# Side-chain swaps in a minibinder for GNAT10

Our target was the chloroplastic GCN5-related N-acetyltransferase 10 (GNAT10) of Arabidopsis thaliana.

Target sequence: CASTESLTSLTQNNAAEIELKYLVSQHGWDVRRLNRDDEDEIRRVSLVQAEAFHIPLALFDDFFFMFFQAEVLSALLYKLKNSPPDRYACLVAEQTSETETLSSSSVVGVVDVTAQTESSVLRYFPGVEEYLYVSGLAVSKSQRRKKMASTLLKACDVLCYLWGFKLLALRAYEDDAAARNLYSNAGYSVVETDPLWTSTWIGRKRRVLMSKRFS

Starting minibinder, 86 residues: DPEAQALAWEALRLLSDAEQWEALGKLDEAIKINPENAQVYLRYGLILMMKGRHDEAVRAFERAVEVAPTDPLAKYALEIAKEKKE

Backbone model:
């Protein structure tokens, strides 16, 4: 067995290498950080993000979808450029291959992880000064969407550990039982539901704040 | 205003079913800081279009044109949003 000091050194080196390697591989899915130097991958991720947002539109509206995707791409580029690498990550999921390669055109799932200090969350966690917020979980059509989503969430756990955070948080719609079950099975618990007065927009749905703690 | 612009960019990054109202909230905050920013109204209308809220999107695009009457993107977005089954 490697010595304790040897393992500590390898762990530090492996953390520095994780940016280009898989954080989690399970259930036929590999999850890693988005390669910020790969313009094609960034564009593909923005497409996965944009497609997950849509409701079928009444008319042919390629203009608005392309406009929306362009804005999503710009926002992703902004975050990549302006966020420290240990305070923001876009995680991508791709299907496991026996002959693993570094380049992939098959990204089909994504999730964002961002370090935050919002009082709307921290007020429920005395002594916690910041947390990782999980957002933008988007999975393309796949026979194994639930397993892909759970693998993405597990990768969020790995980042939480690697970055030294003790708390993960996310929000889900109150009436979305499938999403809440997914998060509950991943170890998240309900903290609070949005107040009724936050429905200031026609059709706005209430959300539940969910969290996952680590010791 | 860099703060309002940052909020507007953040809104688009938060786009999921669970985050859509937070995104609109960020845009509303940006409007309060700078109500003359046509890009904020364009993004507001764009989100509403993608969720099928066409009448509300038209109103947002109208505000974008009102704020920036020579902006060809605002004019085009409004024109297309008004096109319907008639």
């Amino acid at each position: 067995c490697a010595s304790t000091e040897s393992l500590t050194s390898l762990t530090q080196n492996n953390a520095a290498e994780i940016e280009l390697k898989y954080l989690v591989s399970q259930h036929g899915w590999d999850v890693r950080r988005l390669n910020r130097d790969d313009e094609d991958e960034i564009r593909r991720v923005s497409l996965v993000q944009a497609e997950a947002f849509h409701i079928p539109l009444a008319l042919f509206d390629d203009f608005f979808f392309m406009f929306f995707q362009a804005e999503v791409l710009s926002a992703l580029l902004y975050k990549l450029k302006n966020s420290p690498p240990d305070r923001y990550a876009c995680l991508v999921a791709e299907q496991t291959s026996e002959t693993e390669t570094l380049s992939s055109s098959s990204v089909v799932g994504v999730v964002d992880v961002t370090a935050q200090t919002e009082s709307s969350v921290l007020r429920y966690f005395p002594g916690v000064e910041e947390y990782l917020y999980v957002s933008g979980l988007a999975v393309s059509k796949s026979q194994r969407r639930k397993k892909m989503a759970s693998t993405l969430l597990k990768a969020c756990d790995v980042l939480c550990y690697l970055w030294g955070f003790k708390l993960l948080a996310l929000r889900a719609y109150e009436d979305d039982a499938a999403a809440r079950n997914l998060y509950s099975n991943a170890g998240y618990s309900v903290v609070e539901t949005d107040p009724l007065w936050t429905s200031t927009w026609i059709g706005r749905k209430r959300r539940v704040l969910m969290s996952k703690r680590f010791s | 205003d860099p703060e309002a612009q940052a909020l507007a960019w953040e809104a688009l990054r938060l786009l999921s079913d669970a985050e859509q109202w937070e995104a609109l909230g960020k845009l509303d905050e940006a409007i309060k800081i700078n109500p003359e920013n046509a890009q904020v109204y364009l993004r507001y209308g764009l989100i509403l279009m993608m969720k099928g809220r066409h009448d509300e999107a038209v109103r947002a695009f109208e505000r974008a044109v009102e704020v920036a009457p020579t902006d060809p993107l605002a004019k085009y977005a409004l024109e297309i949003a008004k096109e319907k089954k008639e």

None of these binders was made or tested, so every structure and outcome here is a prediction.

## Ala18Ser

We began in the loop after the binder's first helix, where Ala18 became serine. The alanine had only grazed the target's Arg171, Ala172, Tyr173 and Arg207.

The predicted binding outlook for Ala18Ser was neutral, so the starting design remained the parent sequence. Ser18 rested against target Tyr173 and formed a backbone hydrogen bond with it, but other contacts came and went, perhaps cancelling any benefit.

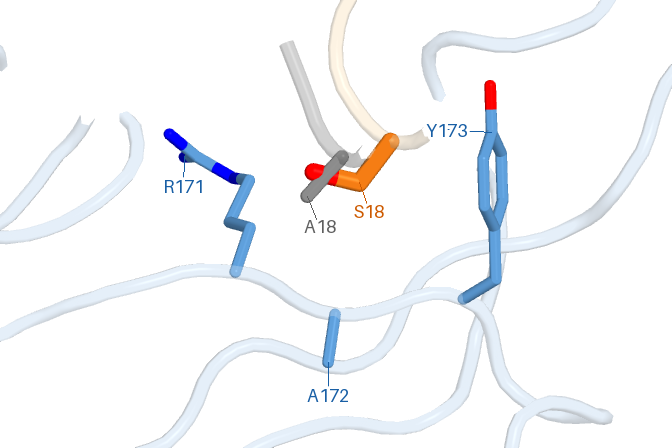
Ala18Ser, with the old side chain in gray, the new one in orange, and target Arg171, Ala172 and Tyr173 in blue. Throughout, dashed lines are the polar contacts of just the one model drawn; a bond that most other predictions lack is treated as absent in the text.

## Lys84Arg

Over in the binder's fifth helix, Lys84, which had no lasting contact with the target, became arginine.

The short version for Lys84Arg: no predicted change in binding, and the swap was set aside. Arg84 hydrogen-bonded to the backbone of target Phe60 and lay against Phe60 and Phe64. However, the binder also shifted on the target, rearranging the contacts of its first helix in what may have been an even trade.

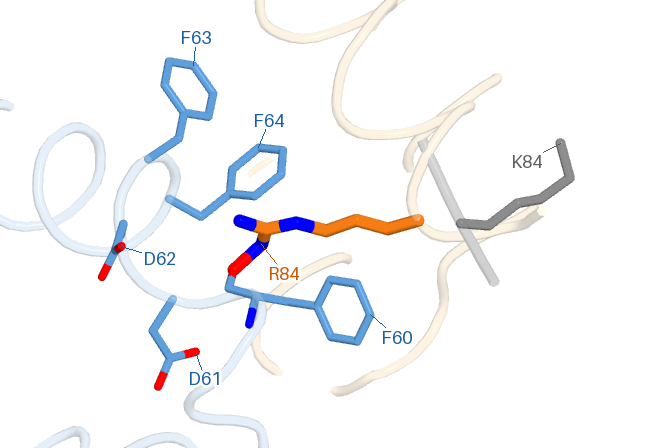
Lys84Arg near target Phe60, Phe63 and Phe64, with the old binder overlaid on the new pose.

## Ala18Gly

Back in the binder's loop, Ala18, with its glancing contacts around target Tyr173, became glycine.

Benchmarked against the parent sequence, Ala18Gly ranked far higher for predicted binding and became the new parent. Gly18 merely brushed target Phe53, which hardly explained the gain. Nearby, though, binder Ser16 now met target Val72, and binder Asp17 hydrogen-bonded to target Ser135. Glycine allows backbone shapes that are difficult for both alanine and serine, so it may have let the loop seat its neighbors better.

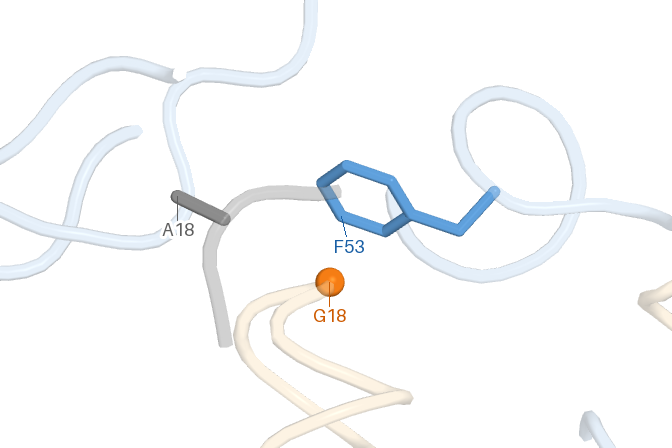
Ala18Gly beside target Phe53, with the old binder overlaid on the new pose.

## Leu24Asn

This design replaced Leu24, in the binder's second helix, with asparagine. The leucine had no consistent partner on the target.

Leu24Asn was predicted to make a far poorer binder than the parent sequence and was dropped. No reliable bound arrangement emerged, leaving no contacts to interpret. Asparagine is polar and less comfortable in a helix than leucine, so it may have unsettled the binder's own structure.

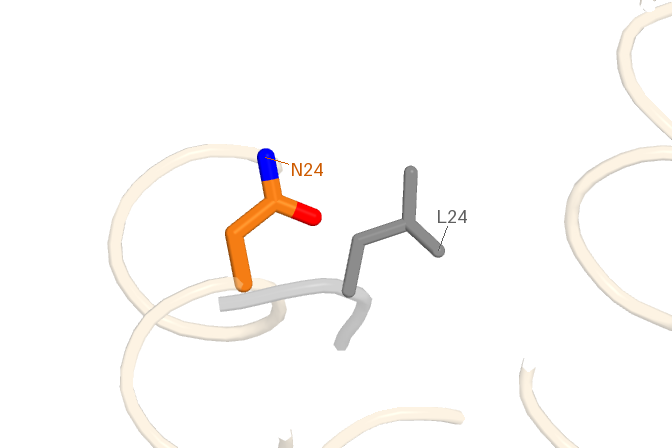
Leu24Asn, with the old binder overlaid on the new pose and no target residue near enough to draw.

## Arg43Tyr

In the binder's third helix, Arg43 became tyrosine. The arginine had formed a salt bridge with target Glu71.

The modelled interaction lost a great deal of strength against the parent sequence, so arginine stayed. The variant could not be placed on the target with confidence. A plausible reason was that a rigid, neutral ring could not replace a flexible, positive partner for that glutamate.

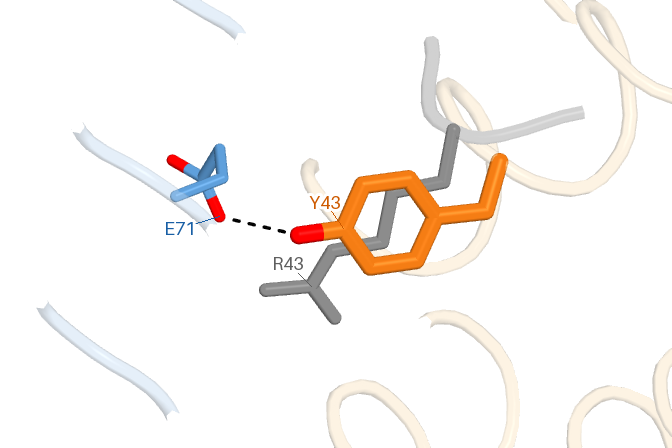
Arg43Tyr with target Glu71.

## Lys84Ile

Next, Lys84 in the binder's fifth helix became isoleucine. In the current parent, the lysine just skimmed target Leu59.

Once Lys84Ile was introduced, the predicted interaction strengthened, and the swap was carried forward. Ile84 nestled against Leu59 and Phe60 in a target loop, while binder Met49 gained contact with target Leu57 and binder Glu83 with target Phe60. That greasy loop probably suited a nonpolar side chain better than a charged lysine or arginine.

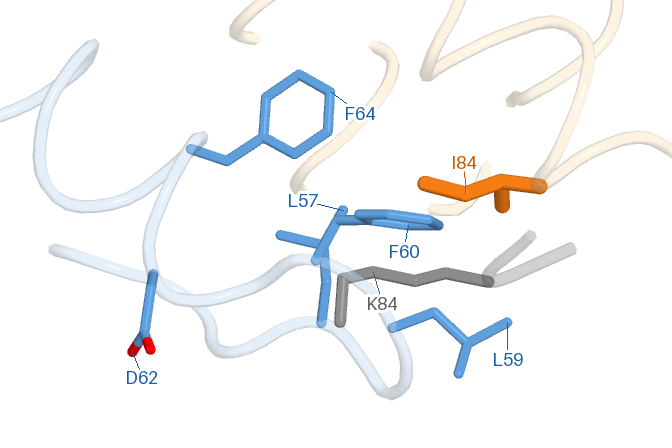
Lys84Ile among target Leu57, Leu59, Phe60 and Phe64.

## Gln20Trp

At the start of the binder's second helix, Gln20 became tryptophan. The glutamine had hydrogen-bonded to the backbone of target Phe53.

The computed binding outlook for Gln20Trp was neutral, and the parent sequence stood. Trp20 pressed against target Phe53, Ile55 and Phe68 and made a backbone hydrogen bond with Tyr173. So a busier interface did not mean a better design; perhaps accommodating the large ring cost as much as it returned.

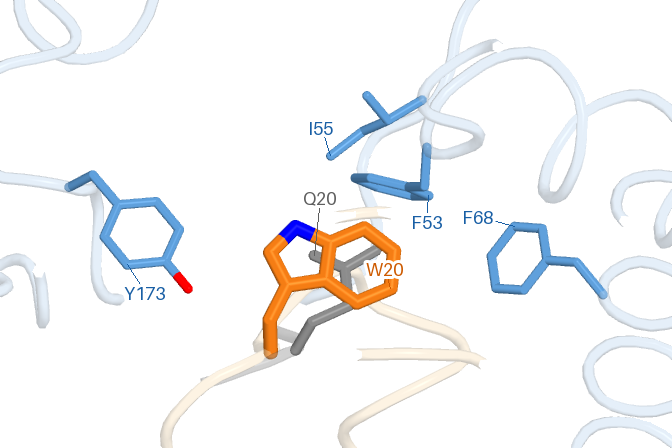
Gln20Trp with target Phe53, Ile55, Phe68 and Tyr173.

## Ile80Val

Here Ile80, in the binder's fifth helix, was shortened to valine. It had sat against target Phe60 and Phe64.

In short, Ile80Val left expected binding about the same and was not kept. Val80 retained both partners and also touched target Phe63. This aromatic patch apparently accepted either branched, nonpolar side chain.

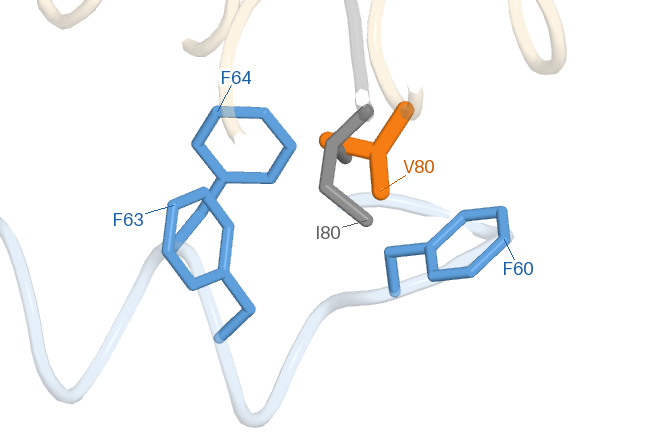
Ile80Val against target Phe60, Phe63 and Phe64.

## Gln20Phe

Binder Gln20, still hydrogen-bonded from the second helix to the backbone of target Phe53, now became phenylalanine.

Compared with the parent sequence, Gln20Phe ranked higher for predicted binding and took its place. Phe20 gave up the hydrogen bond and settled against target Ile55 and Phe68. Tryptophan had reached those residues too, without benefit, which suggested that the smaller ring fitted this hydrophobic spot more comfortably.

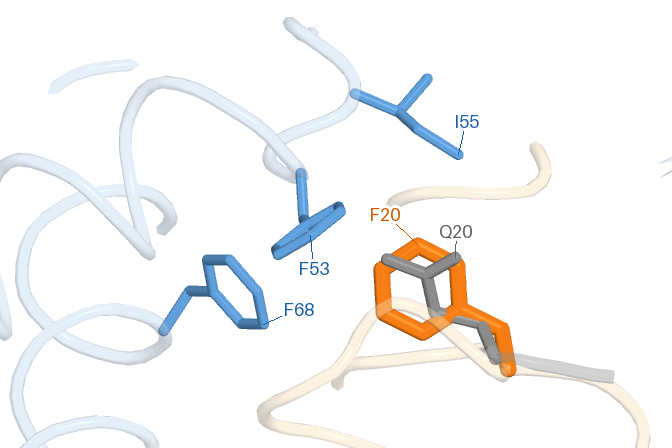
Gln20Phe with target Phe53, Ile55 and Phe68.

## Leu12Met + Asp17Met

This design put two methionines into the binder's first helix. Leu12 had touched target Glu71, Ser74 and Ala75. Asp17 had hydrogen-bonded to target Ser135 and touched Gly136, close to the like charge of target Asp112.

Together, the swaps were predicted to give a poorer binder than the parent sequence, and neither was retained. Met12 kept Ser74 and Ala75 on the target but lost Glu71. Met17 lay against target Asp112 and Gly136, without the hydrogen bond. Those losses may have outweighed relief from charge repulsion, but neither swap could be blamed alone.

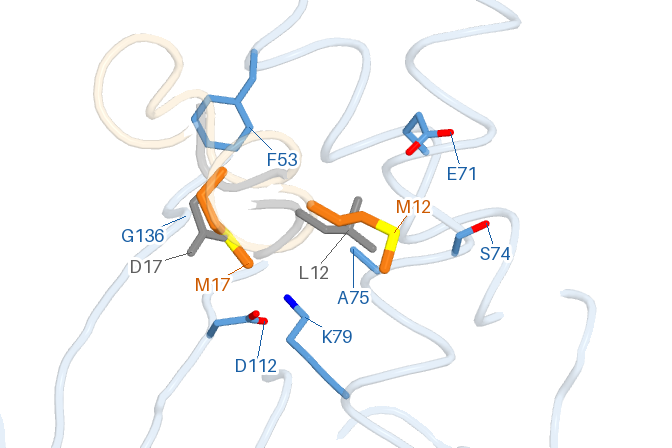
Leu12Met + Asp17Met with target Glu71, Ser74, Ala75, Asp112 and Gly136.

## Gln39His + Ile84Phe

Gln39, in the binder's third helix, became histidine, while Ile84, in the fifth, became phenylalanine. The glutamine had scarcely reached target Glu71; the isoleucine had leaned on target Leu59, Phe60 and Phe64.

The modelled interaction kept roughly the strength of the parent sequence, which stayed in place. His39 found no regular partner, and Phe84 met target Leu57 and Leu59. The target loop seemed to tolerate another hydrophobic side chain, although the two swaps could have offset each other.

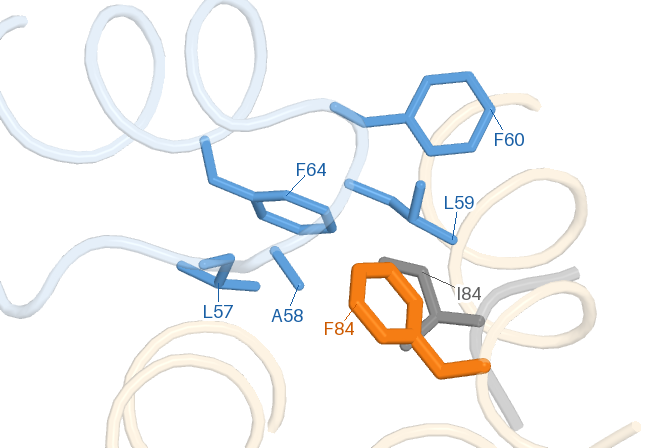
Ile84Phe near target Leu57, Leu59, Phe60 and Phe64.

## Asp17Glu + Gly25Glu

Glutamate then replaced both Asp17 in the binder's first helix and Gly25 in its second. The aspartate had contacted target Ser135 and Gly136 near Asp112, while the glycine had no stable target contact.

With both swaps in, the predicted interaction strengthened slightly, making this the parent sequence. Glu17 kept the hydrogen bond to target Ser135 and added a salt bridge with Lys79, though it remained near Asp112. Glu25 paired with target Arg204. Either new charge pair might have supplied the small gain.

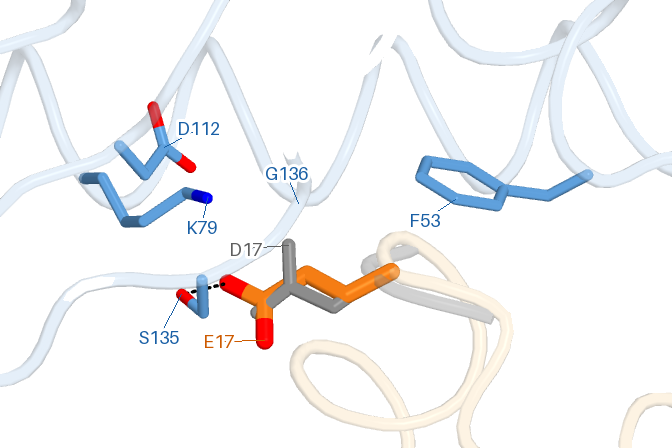
Asp17Glu with target Lys79, Asp112, Ser135 and Gly136.

## Glu17Ile

In the binder's first helix, Glu17 became isoleucine. It had been linked to target Lys79 and Ser135, beside Gly136 and Asp112.

The short version for Glu17Ile: no expected change in binding, so glutamate stayed. Ile17 touched only target Gly136. The lost polar bonds had evidently offered little net advantage, perhaps because they came with repulsion from target Asp112.

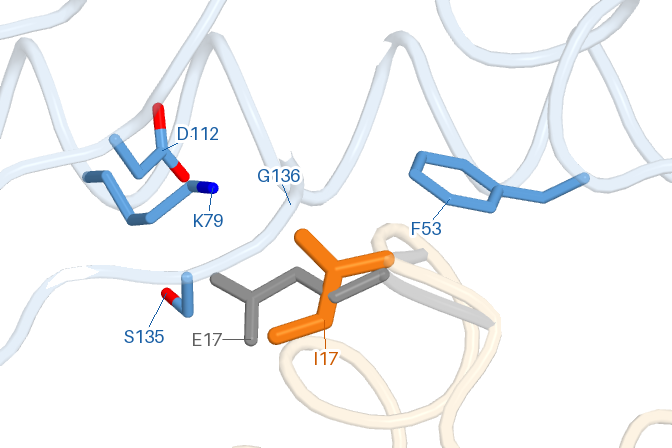
Glu17Ile with target Lys79, Asp112, Ser135 and Gly136.

## Glu25Gln + Tyr44Met

Glu25, in the binder's second helix, became glutamine, and Tyr44, in its third, became methionine. The glutamate had formed a salt bridge with target Arg204, and the tyrosine had rested on target Trp201.

Against the parent sequence, this pair ranked about equally for predicted binding and was not adopted. Gln25 hydrogen-bonded to the backbone of target Thr198 and touched Ser199, while Met44 still met target Trp201. The salt bridge therefore looked replaceable, at least in this combination.

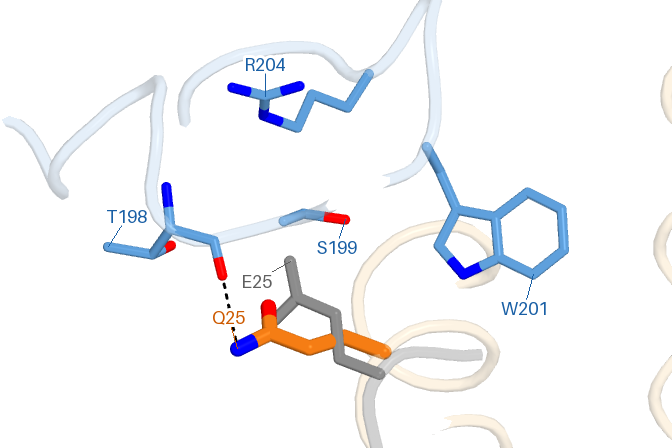
Glu25Gln with target Thr198, Ser199, Trp201 and Arg204.

## What the predictions favored

The best design carried Asp17Glu + Ala18Gly + Gln20Phe + Gly25Glu + Lys84Ile. It ranked far above the start for predicted binding, with a confidently modelled interface.

Final sequence: DPEAQALAWEALRLLSEGEFWEALEKLDEAIKINPENAQVYLRYGLILMMKGRHDEAVRAFERAVEVAPTDPLAKYALEIAKEIKE

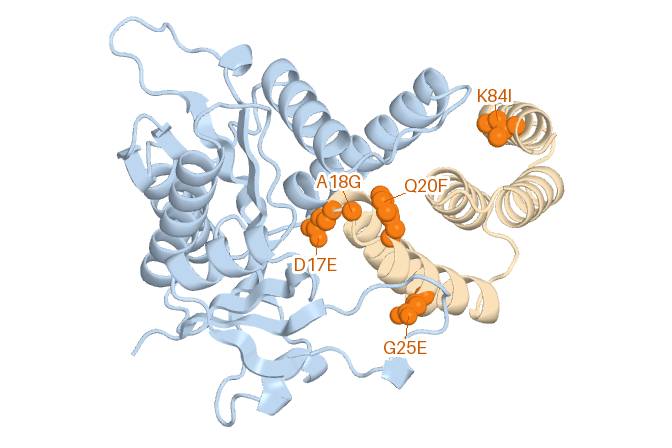
The whole final complex, with the target in pale blue, the binder in pale orange, and side chains that differ from the start as orange spheres.

So what did GNAT10 want? The predictions favored broad hydrophobic coverage of its Phe63, Phe64, Phe67 and Phe68, supplied by binder residues including Leu42, Leu46, Met50, Phe61, Leu73 and Ile80. They also favored phenylalanine at binder position 20, a nonpolar side chain at 84 facing target Leu59 and Phe60, and especially glycine at loop position 18.

Around that core, binder Trp21 and Leu24 lay against target Trp201, and binder Arg43 paired with target Glu71. Binder Glu19 and Glu22 met the target's basic patch at Arg204 and Arg207. The glutamates at binder positions 17 and 25 together added only a little, and each appeared replaceable.

The predictions argued most strongly against asparagine at binder position 24 and tyrosine at 43, and also against paired methionines at 12 and 17. Extra bulk alone, as with tryptophan at 20, brought no predicted reward.